Designing a nanobody against a HEPN domain-containing protein

The target is a HEPN domain-containing protein from Desulfuromonadia: MNHIEQARLLLRMAAKDMRAMDLMIAPESIDDEIFGFHAQQAVEKSLKAWITAADGSYGFIHDLRVLLLTLREMGCDIEQFRHLIMLTPFAAQLRYEPMETIDAPLDRPALRQQVQALHDHVQSAIAAAKPVA

The starting nanobody, numbered sequentially along its chain, is: QVQLQESGGGLVQAGGSLRLSCAASGTISSINLMGWYRQAPGKEREFVAAISSIGLTMYADSVKGRFTISRDNAKNTVYLQMNSLKPEDTAVYYCAVFDLDVSGTPIPSYWGQGTQVTVSS

Predicted complex (target, then binder):
Amino acid sequence: MNHIEQARLLLRMAAKDMRAMDLMIAPESIDDEIFGFHAQQAVEKSLKAWITAADGSYGFIHDLRVLLLTLREMGCDIEQFRHLIMLTPFAAQLRYEPMETIDAPLDRPALRQQVQALHDHVQSAIAAAKPVA
Amino acid sequence: QVQLQESGGGLVQAGGSLRLSCAASGTISSINLMGWYRQAPGKEREFVAAISSIGLTMYADSVKGRFTISRDNAKNTVYLQMNSLKPEDTAVYYCAVFDLDVSGTPIPSYWGQGTQVTVSS
Repeated sequence: MNHIEQARLLLRMAAKDMRAMDLMIAPESIDDEIFGFHAQQAVEKSLKAWITAADGSYGFIHDLRVLLLTLREMGCDIEQFRHLIMLTPFAAQLRYEPMETIDAPLDRPALRQQVQALHDHVQSAIAAAKPVA
Repeated sequence: QVQLQESGGGLVQAGGSLRLSCAASGTISSINLMGWYRQAPGKEREFVAAISSIGLTMYADSVKGRFTISRDNAKNTVYLQMNSLKPEDTAVYYCAVFDLDVSGTPIPSYWGQGTQVTVSS
């Protein structure tokens, strides 16, 4: 499988997590930790697809900061996606204290839109890339 | 232009709790964060906690599990619930609006005037 085909595969896997987010868009459907986990997974896979489409490599990484730094070092413009690094804790799945939901629950539609913006950006990057013979 | 007004500071015994509030006037970009820094006497200002407009949070390691940041977007207000307070939490607490570098380093844009928190032993 060439790097463009691999990037497309990763992006399709991200779309599965995005579909899971769609099923959980209502706040009462499931805890924010589960919604956030799927958001983190969609972003992680999209960033890995982006690195792969640019013919780069990555280790076994859940830390979105490392993935975004890798893309920046490769010359990719990541500025509109920097804040998604705040999703990294959802991958750990360790909770010492419940999240306070009274004042500021996750804005699920807004987060879903940010994940879509990244996915679309990577789709365009894949479309512009050419495989090496 | 953003103006920030902190409240809720005071004197509390070790092990006690306080809740800080910060009300913002003006418009804050959806990509900007709100949060808290603190400055103890003779020390540099240090990051405490941040929250995005969509509820994503960050904490300094020294406060994880004891402090909880929350946000009321309708009131344009952030809160810091401080539990299990220790004498080393004594500081002036500043509300801030800021951005993040990719490394996770906060880049503050606006500051409040600060509120004193004193934790006695």

All structures and binding effects described here are model predictions, and experiments might show otherwise.

The first trial makes Ile31Ala + Gly104Asp, in CDR1 and CDR3 of the starting nanobody, and predicted affinity is lower. Neither version docks reliably, so contacts cannot explain the loss. The starting sequence remains the template, the best design so far, against which each trial is compared.

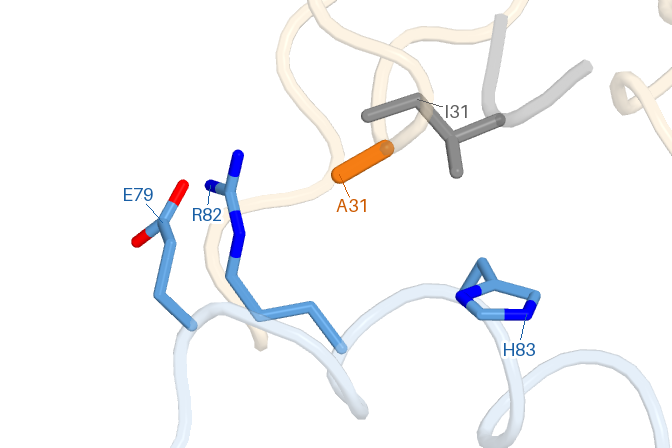
Ile31Ala is shown near target Glu79, Arg82 and His83, with the old side chain gray, the new one orange and target residues blue. Throughout, dashed lines are the polar contacts of just the one model drawn; the text counts only contacts that most of the models share.

Ser52Lys + Ile54Pro, in CDR2, gives a poorer predicted binder. Lysine adds a long, charged side chain and proline restricts the backbone, but with the placement still uncertain, neither can be singled out. Both are discarded.

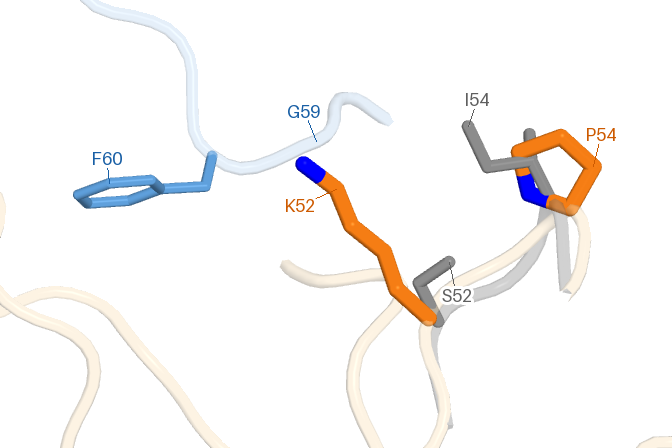
Ser52Lys + Ile54Pro is shown near target Gly59 and Phe60, with the old binder laid onto the new pose.

Leu100Gln, in CDR3, is expected to reduce affinity. Although no dependable contacts are available, the loss on replacing leucine with a polar amide suggests that this position prefers a hydrophobic side chain. Leu100 stays.

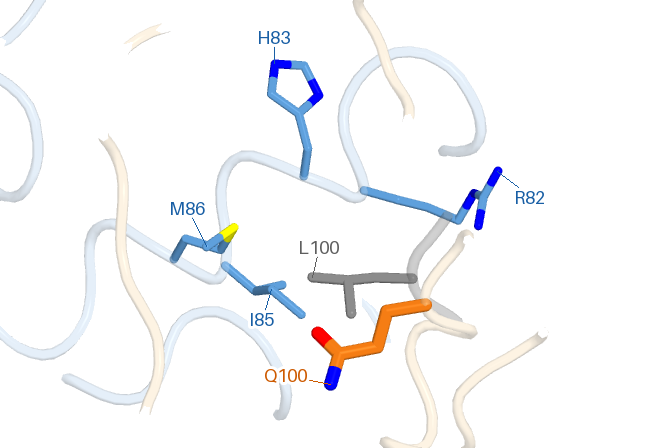
Leu100Gln is shown with target Arg82, His83, Ile85 and Met86.

With Ile51Val + Thr57Ile in CDR2, predicted binding is essentially unchanged. One change shortens a hydrophobic side chain and the other replaces a polar one, so they could be neutral or could offset each other. The binding mode remains unresolved, and neither is kept.

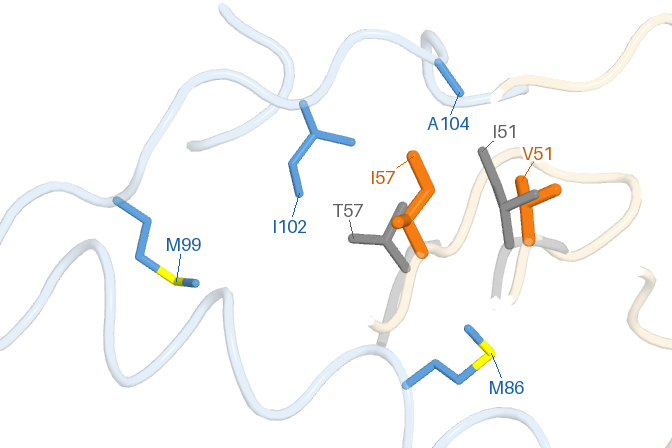
Ile51Val + Thr57Ile is shown with target Met86, Met99, Ile102 and Ala104.

Met58Phe, also in CDR2, is computed to be unfavorable. A rigid ring may be harder to accommodate than flexible methionine, though there is no trustworthy complex in which to check this. Met58 is retained.

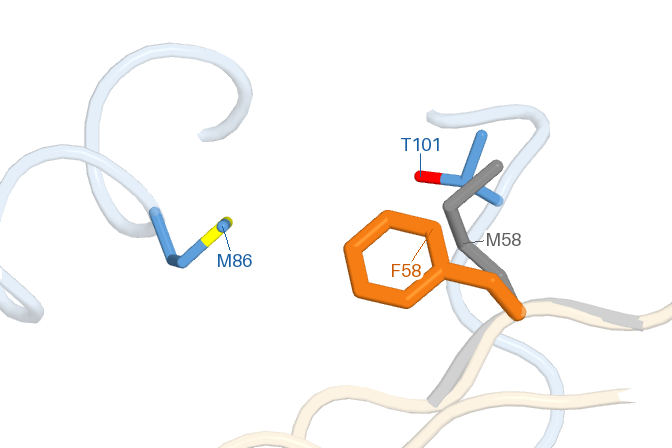
Met58Phe is shown near target Met86 and Thr101, with the old binder laid onto the new pose.

For Leu100Arg + Val102Asp, predicted affinity is lower. Charges replace hydrophobic side chains in CDR3, again without a settled pose. The result agrees with Leu100Gln, but Asp102 could equally be responsible, and the pair is dropped.

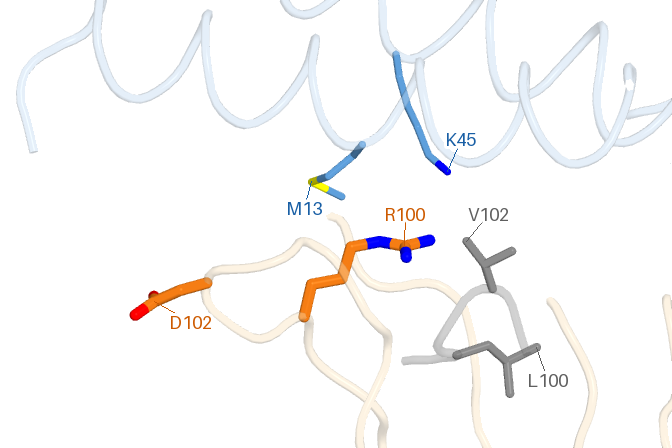
Leu100Arg + Val102Asp is shown near target Met13 and Lys45, with the old binder laid onto the new pose.

Leu33Glu + Thr57Asp is expected to reduce affinity. It puts negative charges into CDR1 and CDR2, which would be costly to bury without partners, but the docking is too uncertain to show whether that happens. The template stands.

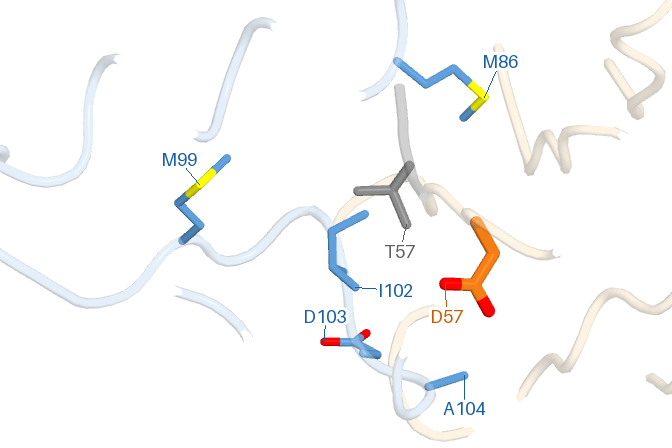
Thr57Asp is shown with target Met86, Met99, Ile102, Asp103 and Ala104.

Thr57Val yields a better predicted binder and becomes the template. The nanobody now takes a credible pose, with Val57 grazing target Met86 and Asp103. Valine keeps threonine's branched shape while exchanging its hydroxyl for a methyl group, which may suit the nearby methionine. Such light contact does not fully explain the gain, and the earlier pair containing hydrophobic Ile57 brought no predicted benefit.

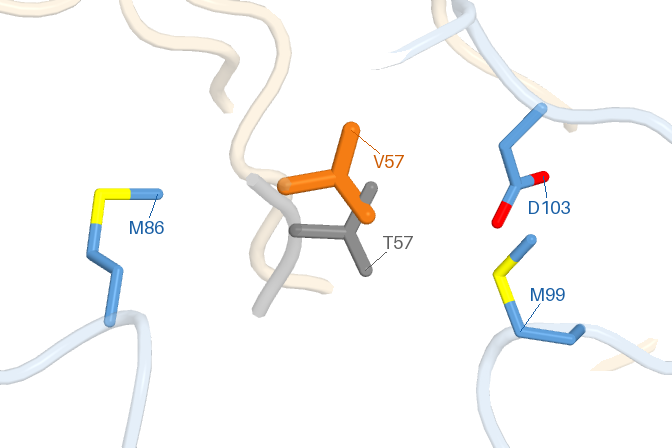
Thr57Val is shown with target Met86, Met99 and Asp103.

Leu56Trp + Ser103Asp is computed to be strongly unfavorable. In the template, Leu56 of CDR2 rests against a hydrophobic patch formed by target Met86, Leu87 and Leu106, while Ser103 of CDR3 only brushes target Arg65, Leu69 and Arg72. The variant loses its defined pose. Tryptophan may be too large for the patch, although a penalty from the aspartate cannot be excluded. Neither change is carried forward.

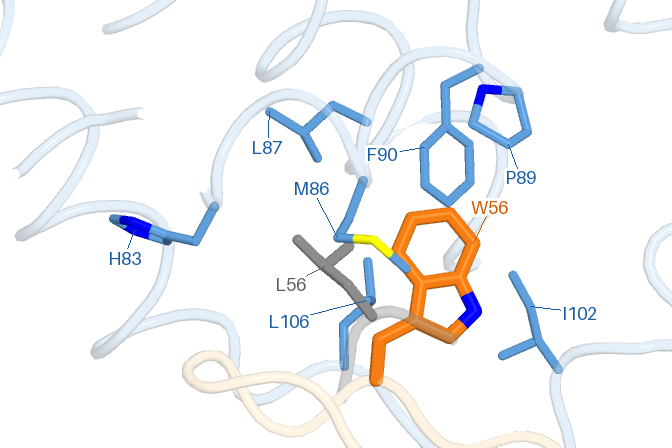
Leu56Trp is shown with target His83, Met86, Leu87, Pro89, Phe90, Ile102 and Leu106.

Ile31Gly + Leu33Ile, in CDR1, is expected to enhance affinity, and both changes enter the template. Ile31 lay against target Gln80, whereas Gly31 makes a backbone-to-backbone hydrogen bond with target His83. Leu33 contacted target Met86, and Ile33 extends that packing to His83 and Ile85. Removing the side chain at position 31 may let the loop approach the target helix more closely, but the two changes cannot be credited separately.

The pose also shifts. Binder Ser29 gains a hydrogen bond to target Arg82, and binder Ser52 and Ile54 settle against His83. In exchange, binder Ile54 loses its backbone hydrogen bond with target Asp107, Tyr59 its hydrogen bond to target Asp103, and Val102 its packing on target Leu68.

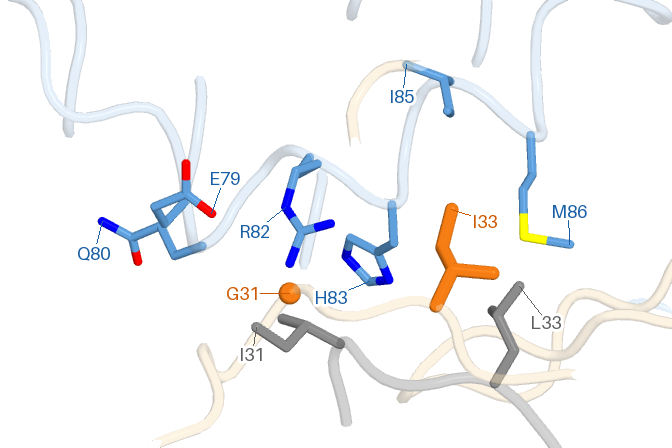
Ile31Gly + Leu33Ile is shown with target Glu79, Gln80, Arg82, His83, Ile85 and Met86.

Leu56Lys makes a much poorer predicted binder. Leucine was packed against target Met86 and Leu87, and with lysine the nanobody no longer docks convincingly. This single change isolates the importance of position 56, probably because a charged group is poorly suited to that nonpolar surface. Together with the tryptophan variant, it suggests a need for a hydrophobic side chain of moderate size. Leu56 is kept.

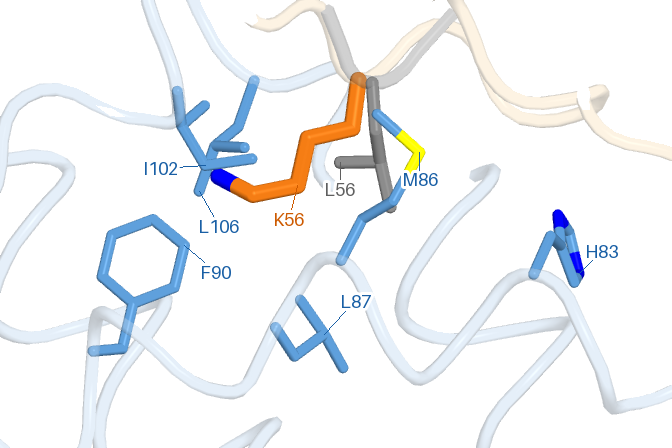
Leu56Lys is shown near target His83, Met86, Leu87, Phe90, Ile102 and Leu106, with the variant laid onto the earlier design's pose.

With Ser30Tyr + Tyr59Arg, predicted binding is improved, and this design becomes the template. In CDR1, Ser30 lightly touched target Gln80, and the larger Tyr30 reaches His83 as well. In CDR2, Tyr59 lay against Asp103 in a target loop, and Arg59 preserves that packing while adding a salt bridge. The hydrogen bond from binder Ser29 to target Arg82 is lost. Charge pairing is a plausible source of the gain, but this trial does not separate it from the effect of the tyrosine.

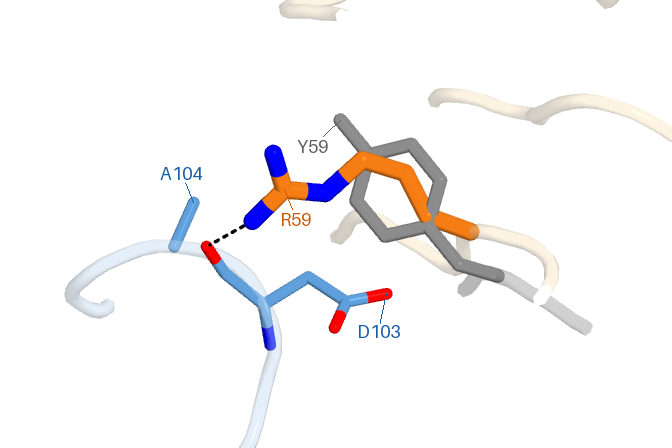
Tyr59Arg is shown with target Asp103 and Ala104.

For Ser52Gln + Ser53Asn, predicted affinity is far lower. In the template, these CDR2 serines both meet target His83, Ser52 by packing and Ser53 through a hydrogen bond. With the amides in their place, no reliable pose remains. Both replacements can form hydrogen bonds, so the likelier problem is that one or both are too large for the space beside the histidine. The serines stay.

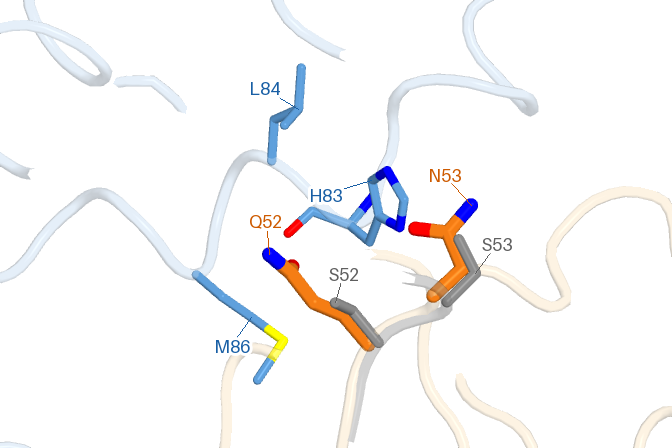
Ser52Gln + Ser53Asn is shown near target His83, Leu84 and Met86, with the variant laid onto the earlier design's pose.

Tyr30Ser, which restores the original CDR1 residue, is computed to be unfavorable. Serine keeps the glancing contact with target Gln80 but no longer reaches His83. Because Arg59 is still present, the comparison indicates that Tyr30 contributes in its own right, although its sparse contacts explain little of why. The template retains the tyrosine.

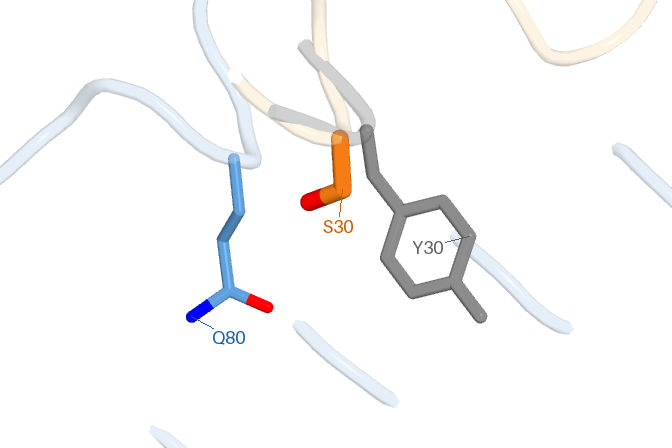
Tyr30Ser is shown with target Gln80.

Asn32Glu + Thr105Arg leaves predicted binding about the same. In CDR1, the hydrogen bond from Asn32 to target Arg82 gives way to a salt bridge from Glu32. In CDR3, Thr105 had no consistent target contact, while Arg105 skims target Arg65. The salt bridge may be worth little more than the bond it replaces, or the approach of like charges may cancel its benefit. Neither change is adopted.

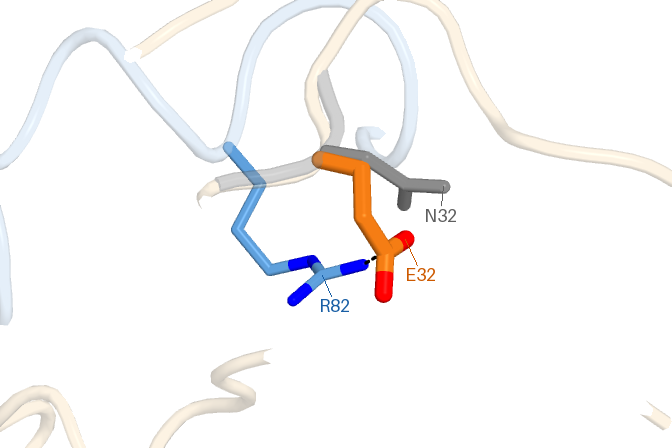
Asn32Glu is shown with target Arg82.

The best design overall carries Ser30Tyr + Ile31Gly + Leu33Ile + Thr57Val + Tyr59Arg. It is a far better predicted binder than the starting nanobody, and its interface is modelled with moderate confidence.

Its sequence is: QVQLQESGGGLVQAGGSLRLSCAASGTISYGNIMGWYRQAPGKEREFVAAISSIGLVMRADSVKGRFTISRDNAKNTVYLQMNSLKPEDTAVYYCAVFDLDVSGTPIPSYWGQGTQVTVSS

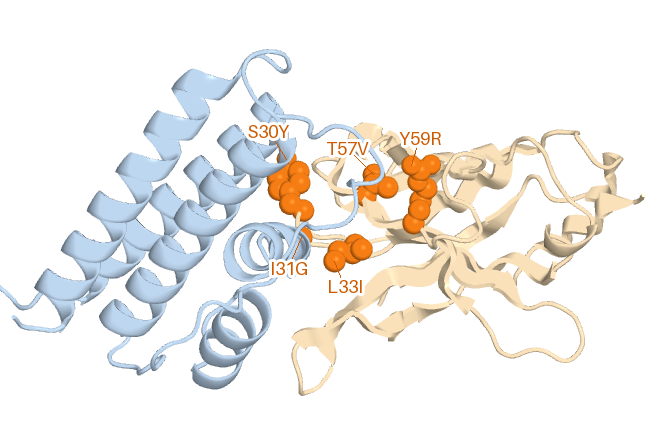
The whole final complex is shown with the target pale blue, the binder pale orange and the side chains that differ from the start as orange spheres.

The predictions favor a binder that fits closely around the target's helical stretch from Arg82 to Leu87. Target His83 is central, meeting the backbone of binder Gly31, the packing side chains of Ile33 and Ser52, and a hydrogen bond from Ser53. Small residues at positions 31, 52 and 53 appear to suit this approach, with tyrosine preferred to serine at position 30. Binder Ile54 bridges from His83 to target Ala110, Leu111 and Gln114.

The neighboring nonpolar surface favors medium-sized hydrophobic side chains. Binder Leu56 covers target Met86 and Leu87, Ile33 and Met58 also lie against Met86, and Leu100 packs on target Leu69, Arg82 and Ile85. Valine is preferred to threonine at binder position 57.

Polar partners complete the modelled interface. Target Arg82 hydrogen-bonds with binder Asn32 and the backbone of Phe98, binder Asp99 forms salt bridges with target Arg72 and Arg82, and binder Arg59 pairs with target Asp103. Framework Asp61 sits near target Glu100, a possible repulsion that remains untested.

The predictions argue most strongly against lysine at binder position 56 and against enlarging the serines at 52 and 53 together. Tryptophan at 56 is suspect, though it was tested only in a pair. Polar residues at 100 and phenylalanine at 58 are also disfavored, on evidence from designs whose placement was uncertain.